# Fitting an antibody to the corrinoid protein MtmC2

A surface that mixes charge with exposed hydrocarbon poses an awkward problem for a binder. Nonpolar side chains benefit from being covered, while charged groups give up their water only at a cost, which hydrogen bonds or opposite charges must repay. This site on monomethylamine corrinoid protein 2 (MtmC2) from Methanosarcina mazei has both kinds, spread over helices and loops.

Target sequence: MTNTEIFNKLTNAIVTQDIAGCAKLTQEALDAGISPLDIITKGLSPGMKIIGDKFEAAEIFLPQIMMSGKAMSSAMEILTPELEKTKVEGEEGTGLAITFVAEGDIHDIGHRLVTTMLGANGFDILDLGVDVLNETVIEEAAKRKGQKIILVGSALMTTSMLGQKDLMDRLREENLRDSVKCMFGGAPVSDKWIDEIGADATAENAAEAAKVALNVMK

Starting antibody Fv: VH: QVQLVQSGAEVKKPGASVKVSCKASGYTFTRYYMNWVRQAPGQGLEWIGIIYPSGGSEWYDQKFKDRVTITVDKSTSTAYMELSSLRSEDTAVYYCARLPYRFGSPYAFDIWGQGTLVTVSS VL: EIVLTQSPATLSLSPGERATLSCRASQSVDSYGNSYMNWFQQKPGQPPKLLIHDASNRATGVPSRFSGSGSGTDFTLTISSLEPEDFAVYFCQQYSNWPYTFGGGTKVEIK

Predicted starting complex, target first:
């Protein structure tokens, strides 16, 4: 079975919500010598993109995207230890990524992928999870003042964008703005919005997010 | 039991300012956005701006940006809207309106204050 | 800013008749499988009351004779059989982008 065939089967397992099949194919890909990063970027991520596009087009609804997320999670349970085995200790220049999904937001699939890609690219990770209060993000940044930190917030809904502005306003009020870099992603987030709230960057997808975060932290 | 109670009607001269209060009760004030919307006599509804009570951050329609300030007092669960440099066309009923933003709740103005008539006349 | 155009401006009907109210947006208000359009009812001297959220979902306590439909730029509020208390002004409202905007309203009045 070629690597292209394995990647296509992984993509299809995500799209068809085949939780057990996705885990099995992931292990088979590892046993075949395919790198964990290639499994994610060439097999699994394209499946999540297809599912996201179908959700946006109203071809599927929340239960189906959640089941595809479970298939992704089952693969990540296998891949995360393998990524940790190959992780190179970042030099002092890489830093800590504090990742979170905004308060009130329910979409964590992109968040998990962004967190994984950041870790795979040498960042230390503090994953705060979903439905995270700005207060929590501020506290974690304040505890680590003096460390090289990037805050990476994900939003999927327009309803979360005022929370992003509030986080930036609070960072300035607490004299933490210069202590951290701030990156926000998600479909409603634009370059104009990033400039308006005074954040550092945005990215369109998880692979780009990791590249942008590395550049911002330089 | 959830309600928003606004301050009483005001009569103002052109060039003055008005500050309308909106006291929330029956719910956790910091877990909902607060919005201000106005309606001129016989006219439609016009959104003014929004505030996030937890952190105090706000965003205003550009039509009002230079003249409006929305604030909150978390200790009294009260929102305020101040509109300065009043003109006769600012004569309207001013409403506060609650907006749920957490998942599992509809993103819609579900509770409104009773309205505050502000009349601007010379 | 997204302009919402409601039609007709006035709808003169009798109790028991079907009312069909239109709201057209100047650009799509859809994202992530959702239409970011709400509908409100307003009676004289009262604040607006939420009827429909997210194009088609009735708010709590709203009678089943009210229904919403549409997507993209074209939305409809339907009242299947008008009751005396339904004679009011109806507004659509979008939340897809700031500033949030309302339509000009459709007045449903007794013929």

Numbering is sequential along each chain. Antibody residues carry the label VH or VL, and all others belong to the target. Every structure and binding outcome here was computed, with no affinity measurement behind it.

In the starting model, VH Y33, VH I50, VH Y52 and VL W98 gathered around target L162. VH S57 hydrogen-bonded to D166 and D169, and VH W59 to E196. VH R102 formed salt bridges with E103 and D131, VH F103 lay against I106, and VL Y32 covered F55, L156 and A187. A script chose the replacements, and each variant was compared with its parent, the best design up to that point.

1. VH I50→Q + VH R102→H was predicted to impair binding severely. In the parent, the CDR-H2 isoleucine rested on target L162, while the CDR-H3 arginine paired with E103 and D131. Glutamine brings a polar amide to a nonpolar contact, and histidine is shorter than arginine and mostly uncharged. Either could have caused the loss, but the variant could not be placed reliably on the target, so its contacts were unknown. The starting design remained the parent.

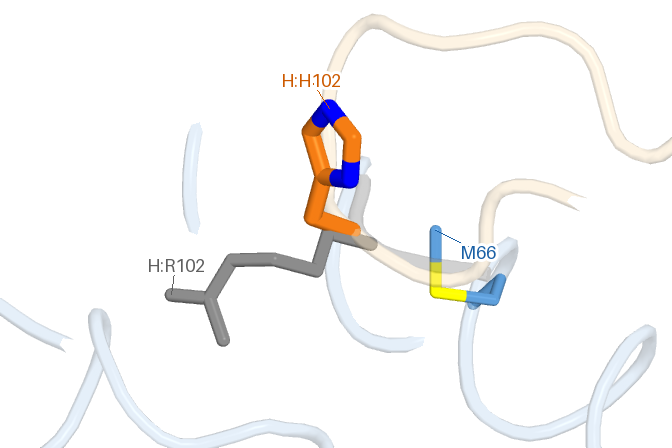
VH R102→H near target M66, with the parent overlaid on the variant's pose, the old side chain in gray, the new one in orange and the target in blue. Here and below, any dashes link polar atoms that lie close in one sampled model; only those that persist from model to model count as bonds in the text.

2. VH E58→T + VH G104→D ranked higher and became the parent. VH position 58, in CDR-H2, kept its backbone hydrogen bond to target K165, and VH position 104, in CDR-H3, had no lasting contact before or after. The contacts therefore did not explain the gain. Removing a glutamate near an acidic surface may have eased repulsion, although neither replacement was tested alone.

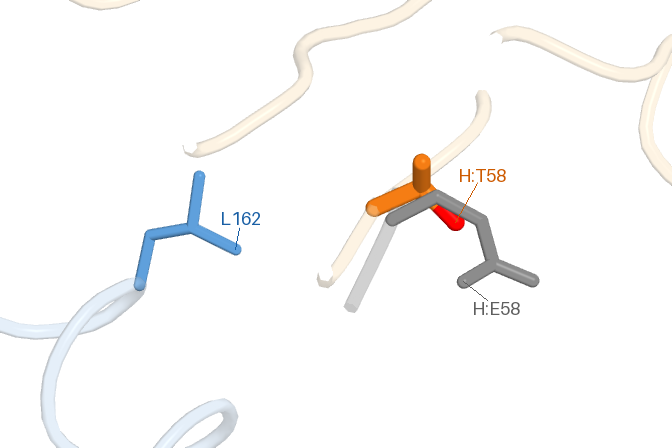
VH E58→T, shown with target L162.

3. VH W59→Y + VH D104→G + VL N34→K left predicted binding about the same. The CDR-H2 tyrosine preserved tryptophan's hydrogen bond to target E196 and packed against W193 and E196. Neither the glycine nor the CDR-L1 lysine engaged the target steadily. Elsewhere, VH F103 reached H107 and VL Y32 gained contacts with F55 and A187, yet the added contacts brought no net benefit, and the parent stayed.

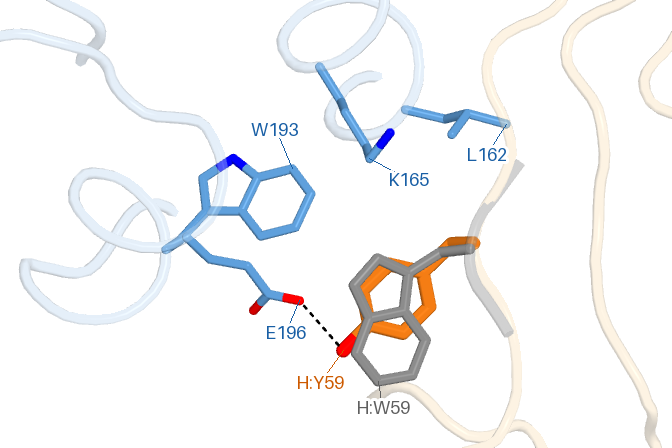
VH W59→Y among target L162, K165, W193 and E196.

4. VH W59→Y + VH D104→G + VL N34→R ranked level with the parent and was not kept. Tyrosine again bonded to target E196, as its hydroxyl can donate a hydrogen bond much like tryptophan's ring NH. Arginine at VL position 34 found no steady partner, just as lysine had found none. A positive charge is not assured of a salt bridge simply because the target is acidic.

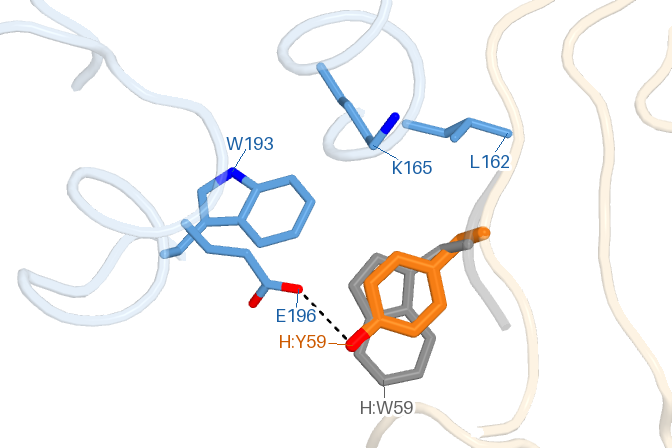
VH W59→Y, with target L162, K165, W193 and E196 around it.

5. VH W59→Y + VL W98→Y gave a predicted gain, and both replacements were carried forward. VH Y59 held the hydrogen bond to target E196 while packing against K165, W193 and E196. In CDR-L3, VL Y98 kept the contact with W193 but gave up L162. Two smaller rings may fit around the target's tryptophan more comfortably than two bulky indoles, though this variant could not divide the credit.

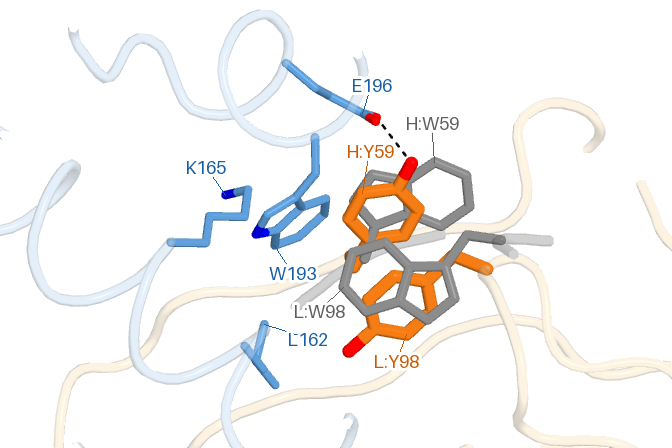
VH W59→Y + VL W98→Y beside target L162, K165, W193 and E196.

6. VH Y60→L + VH D104→G + VL Y98→W ranked lower. The restored VL tryptophan regained target L162, but VH T58 lost its backbone bond to K165 and VH Y59 lost its hold on E196. Neither VH position 60, in the framework, nor VH position 104 made a steady contact. One reading is that the larger ring disturbed the neighboring CDR-H2 contacts. The parent was retained.

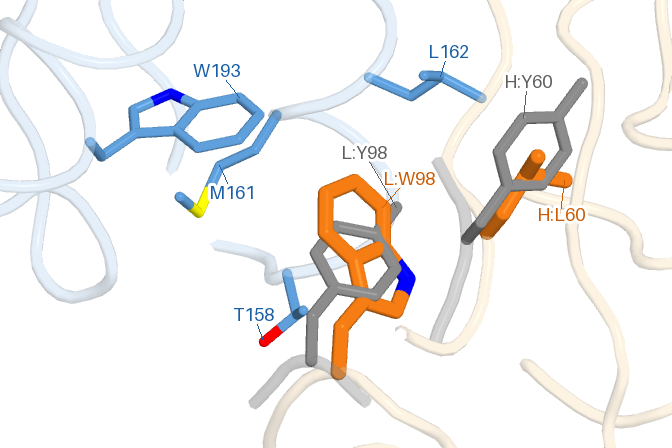
VL Y98→W + VH Y60→L, shown with target T158, M161, L162 and W193.

7. VH Y59→W + VH D104→G + VL N97→H was predicted to impair binding and was set aside. Tryptophan reached the same target residues as tyrosine, K165, W193 and E196, and kept the hydrogen bond. The glycine and the CDR-L3 histidine had no persistent contacts. VL Y32 lost L156, but other contacts appeared, leaving no clear structural cause.

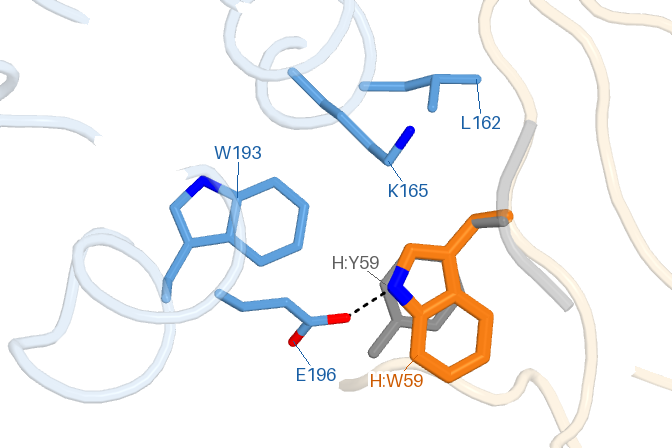
VH Y59→W next to target L162, K165, W193 and E196.

8. VH Y60→L + VH D104→G made no appreciable difference to the ranking, so the parent stood. Neither position held the target before or after. The comparison with variant 6 was informative, because that design differed only by also carrying VL Y98→W and ranked below the same parent. In this background, the predictions preferred tyrosine at VL position 98.

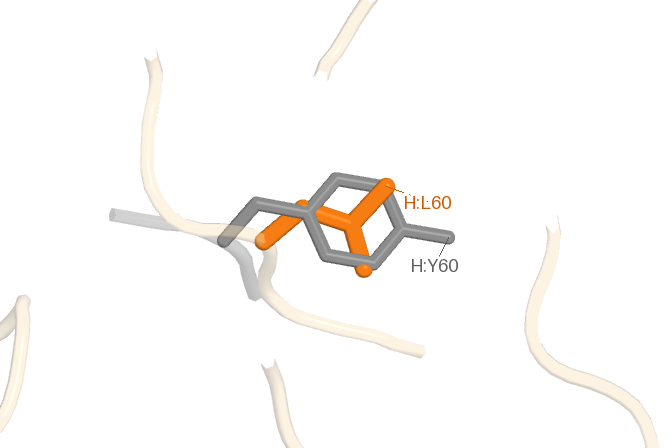
VH Y60→L, with no target residue near enough to be drawn.

9. VH I50→D + VH Y107→L + VL Y95→T produced a large predicted loss and was discarded. In the parent, VH I50 touched target L162, VH Y107 in CDR-H3 leaned on T159, and VL Y95 in CDR-L3 grazed T158. No dependable bound arrangement emerged for the variant. Burying aspartate against leucine should be costly, which fits variant 1, but removing two aromatic rings may also have mattered.

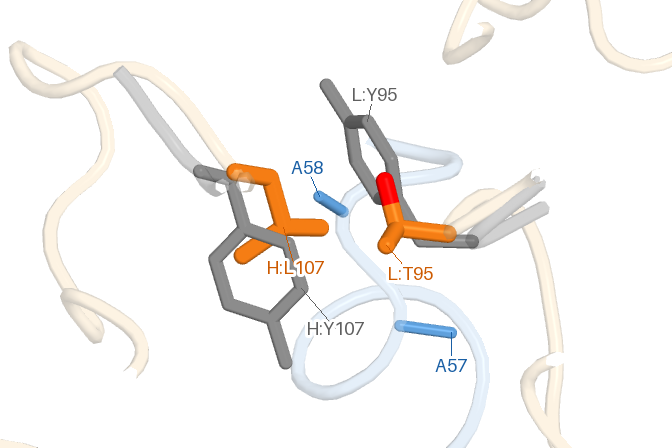
VH Y107→L + VL Y95→T near target A57 and A58, with the parent overlaid on the variant's pose.

10. VH Y60→L + VL N34→R + VL S35→T + VL Q93→L was predicted to improve binding, and all four entered the parent. Only VL R34 reached the target, brushing M157. The other changes in contact were indirect: VH Y33, VH L99 and VH Y101 gained packing on T159, while VH Y107 left it and VH Y101 lost its hydrogen bond to E103. The replacements may have resettled the loops around T159, but none could be credited individually.

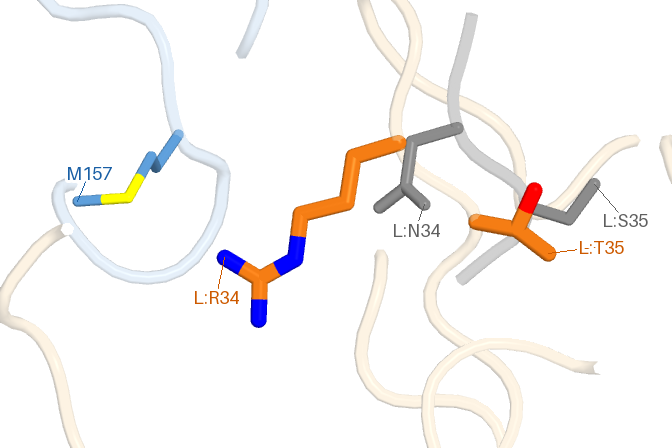
VL N34→R + VL S35→T, shown with target M157.

11. VH G55→H + VH T58→D + VL N97→W ranked far lower, leaving the parent in place. The CDR-H2 glycine had only skimmed target D166, whereas histidine pressed on L162, G163 and D166. VL N97 had grazed M161, whereas tryptophan met P188 and S190. The antibody shifted, VH Y52 lost L162 and D166, and VH S57 lost its bond to D166. Added bulk may have displaced these contacts. VH D58 kept the backbone bond to K165, but also returned negative charge to that position.

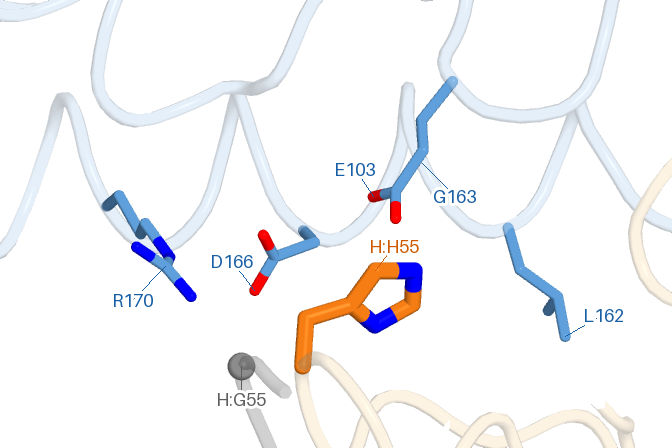
VH G55→H among target E103, L162, G163, D166 and R170.

12. VH S105→Y + VL S31→N + VL L93→H brought a predicted loss and was dropped. In CDR-L1, serine had lightly touched target T158, A187 and P188, while asparagine settled against T158. The other two positions made no steady contact. VL Y32 lost F55 and VH L99 lost T159, suggesting that small rearrangements outweighed the contacts gained.

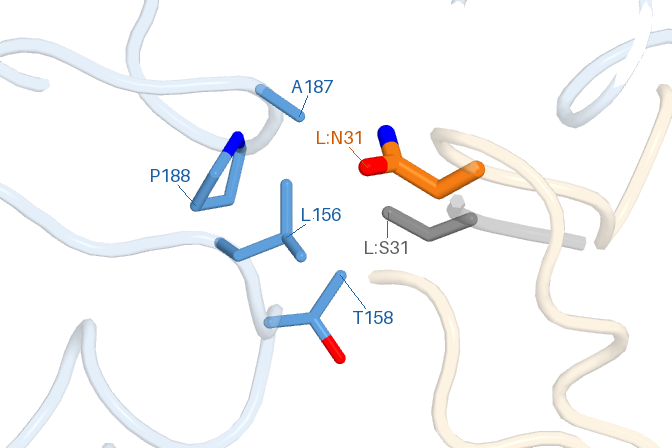
VL S31→N beside target L156, T158, A187 and P188.

13. VL S31→N + VL L93→H + VL Y100→F also ranked lower and was not adopted. Asparagine packed against target T158 and P188, while neither CDR-L3 replacement engaged the target. As in variant 12, VH Y101 recovered its bond to E103 and VH L99 lost T159. Either shared replacement might have loosened the packing there, but their effects could not be separated.

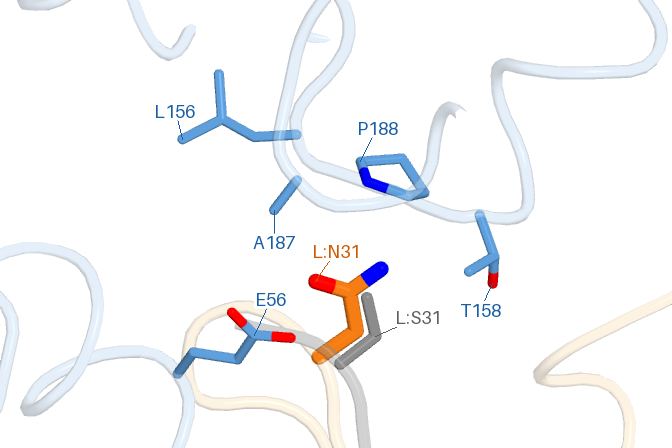
VL S31→N with target E56, L156, T158, A187 and P188.

14. VL S31→N + VL Y98→W was predicted to impair binding greatly, so the parent was kept. Asparagine only brushed target T158 and P188, and tryptophan exchanged M161 for L162 while retaining W193. VH T58 lost its bond to K165, and VH Y59 lost both its packing on W193 and its bond to E196. The resemblance to variant 6 pointed toward the tryptophan, although asparagine may have contributed.

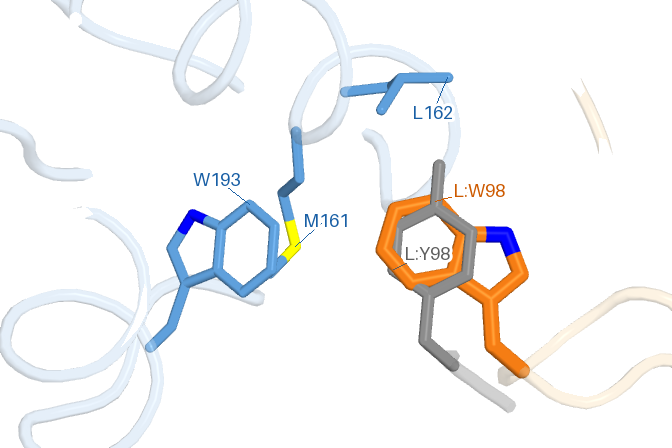
VL Y98→W near target M161, L162 and W193.

The best design was variant 10, which ranked far higher than the start and had a confidently predicted interface. It carried VH E58→T + VH W59→Y + VH Y60→L + VH G104→D + VL N34→R + VL S35→T + VL Q93→L + VL W98→Y.

Final sequence: VH: QVQLVQSGAEVKKPGASVKVSCKASGYTFTRYYMNWVRQAPGQGLEWIGIIYPSGGSTYLDQKFKDRVTITVDKSTSTAYMELSSLRSEDTAVYYCARLPYRFDSPYAFDIWGQGTLVTVSS VL: EIVLTQSPATLSLSPGERATLSCRASQSVDSYGRTYMNWFQQKPGQPPKLLIHDASNRATGVPSRFSGSGSGTDFTLTISSLEPEDFAVYFCLQYSNYPYTFGGGTKVEIK

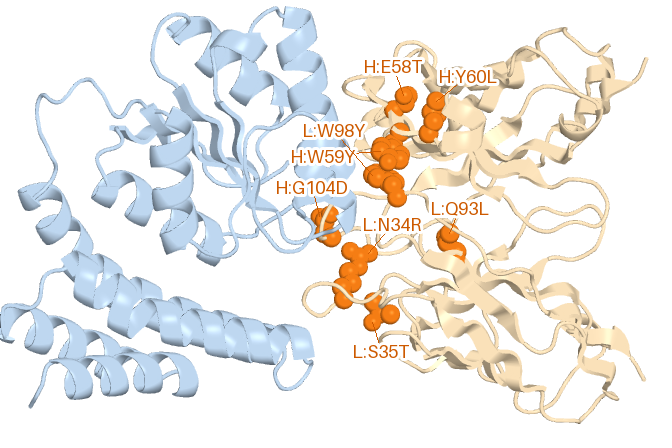
The whole final complex, with the target in pale blue, the antibody in pale orange and the side chains that differ from the start as orange spheres.

For this target, the predictions favored a nonpolar and aromatic cover over L162 and T159, supplied by VH Y33, VH I50, VH Y52, VH L99 and VH Y101. Around it, the target's acids had polar partners: VH Y52 for E103, VH S57 for D166 and D169, and positively charged VH R102 for D131. The rings of VH F103 and VL Y32 covered the patches at I106 and F55, while VL Y36 and VL Y95 hydrogen-bonded to T158. Beside W193, the preferred pair was tyrosine at both VH 59 and VL 98, with the neighboring bonds to K165 and E196 intact.

The predictions argued most directly against restoring tryptophan at VL 98. With less certainty, because the replacements came in groups, they favored keeping VH 50 and VL 93 nonpolar, VH 58 uncharged, arginine at VH 102 and serine at VL 31, and avoiding added bulk at VH 55 and VL 97.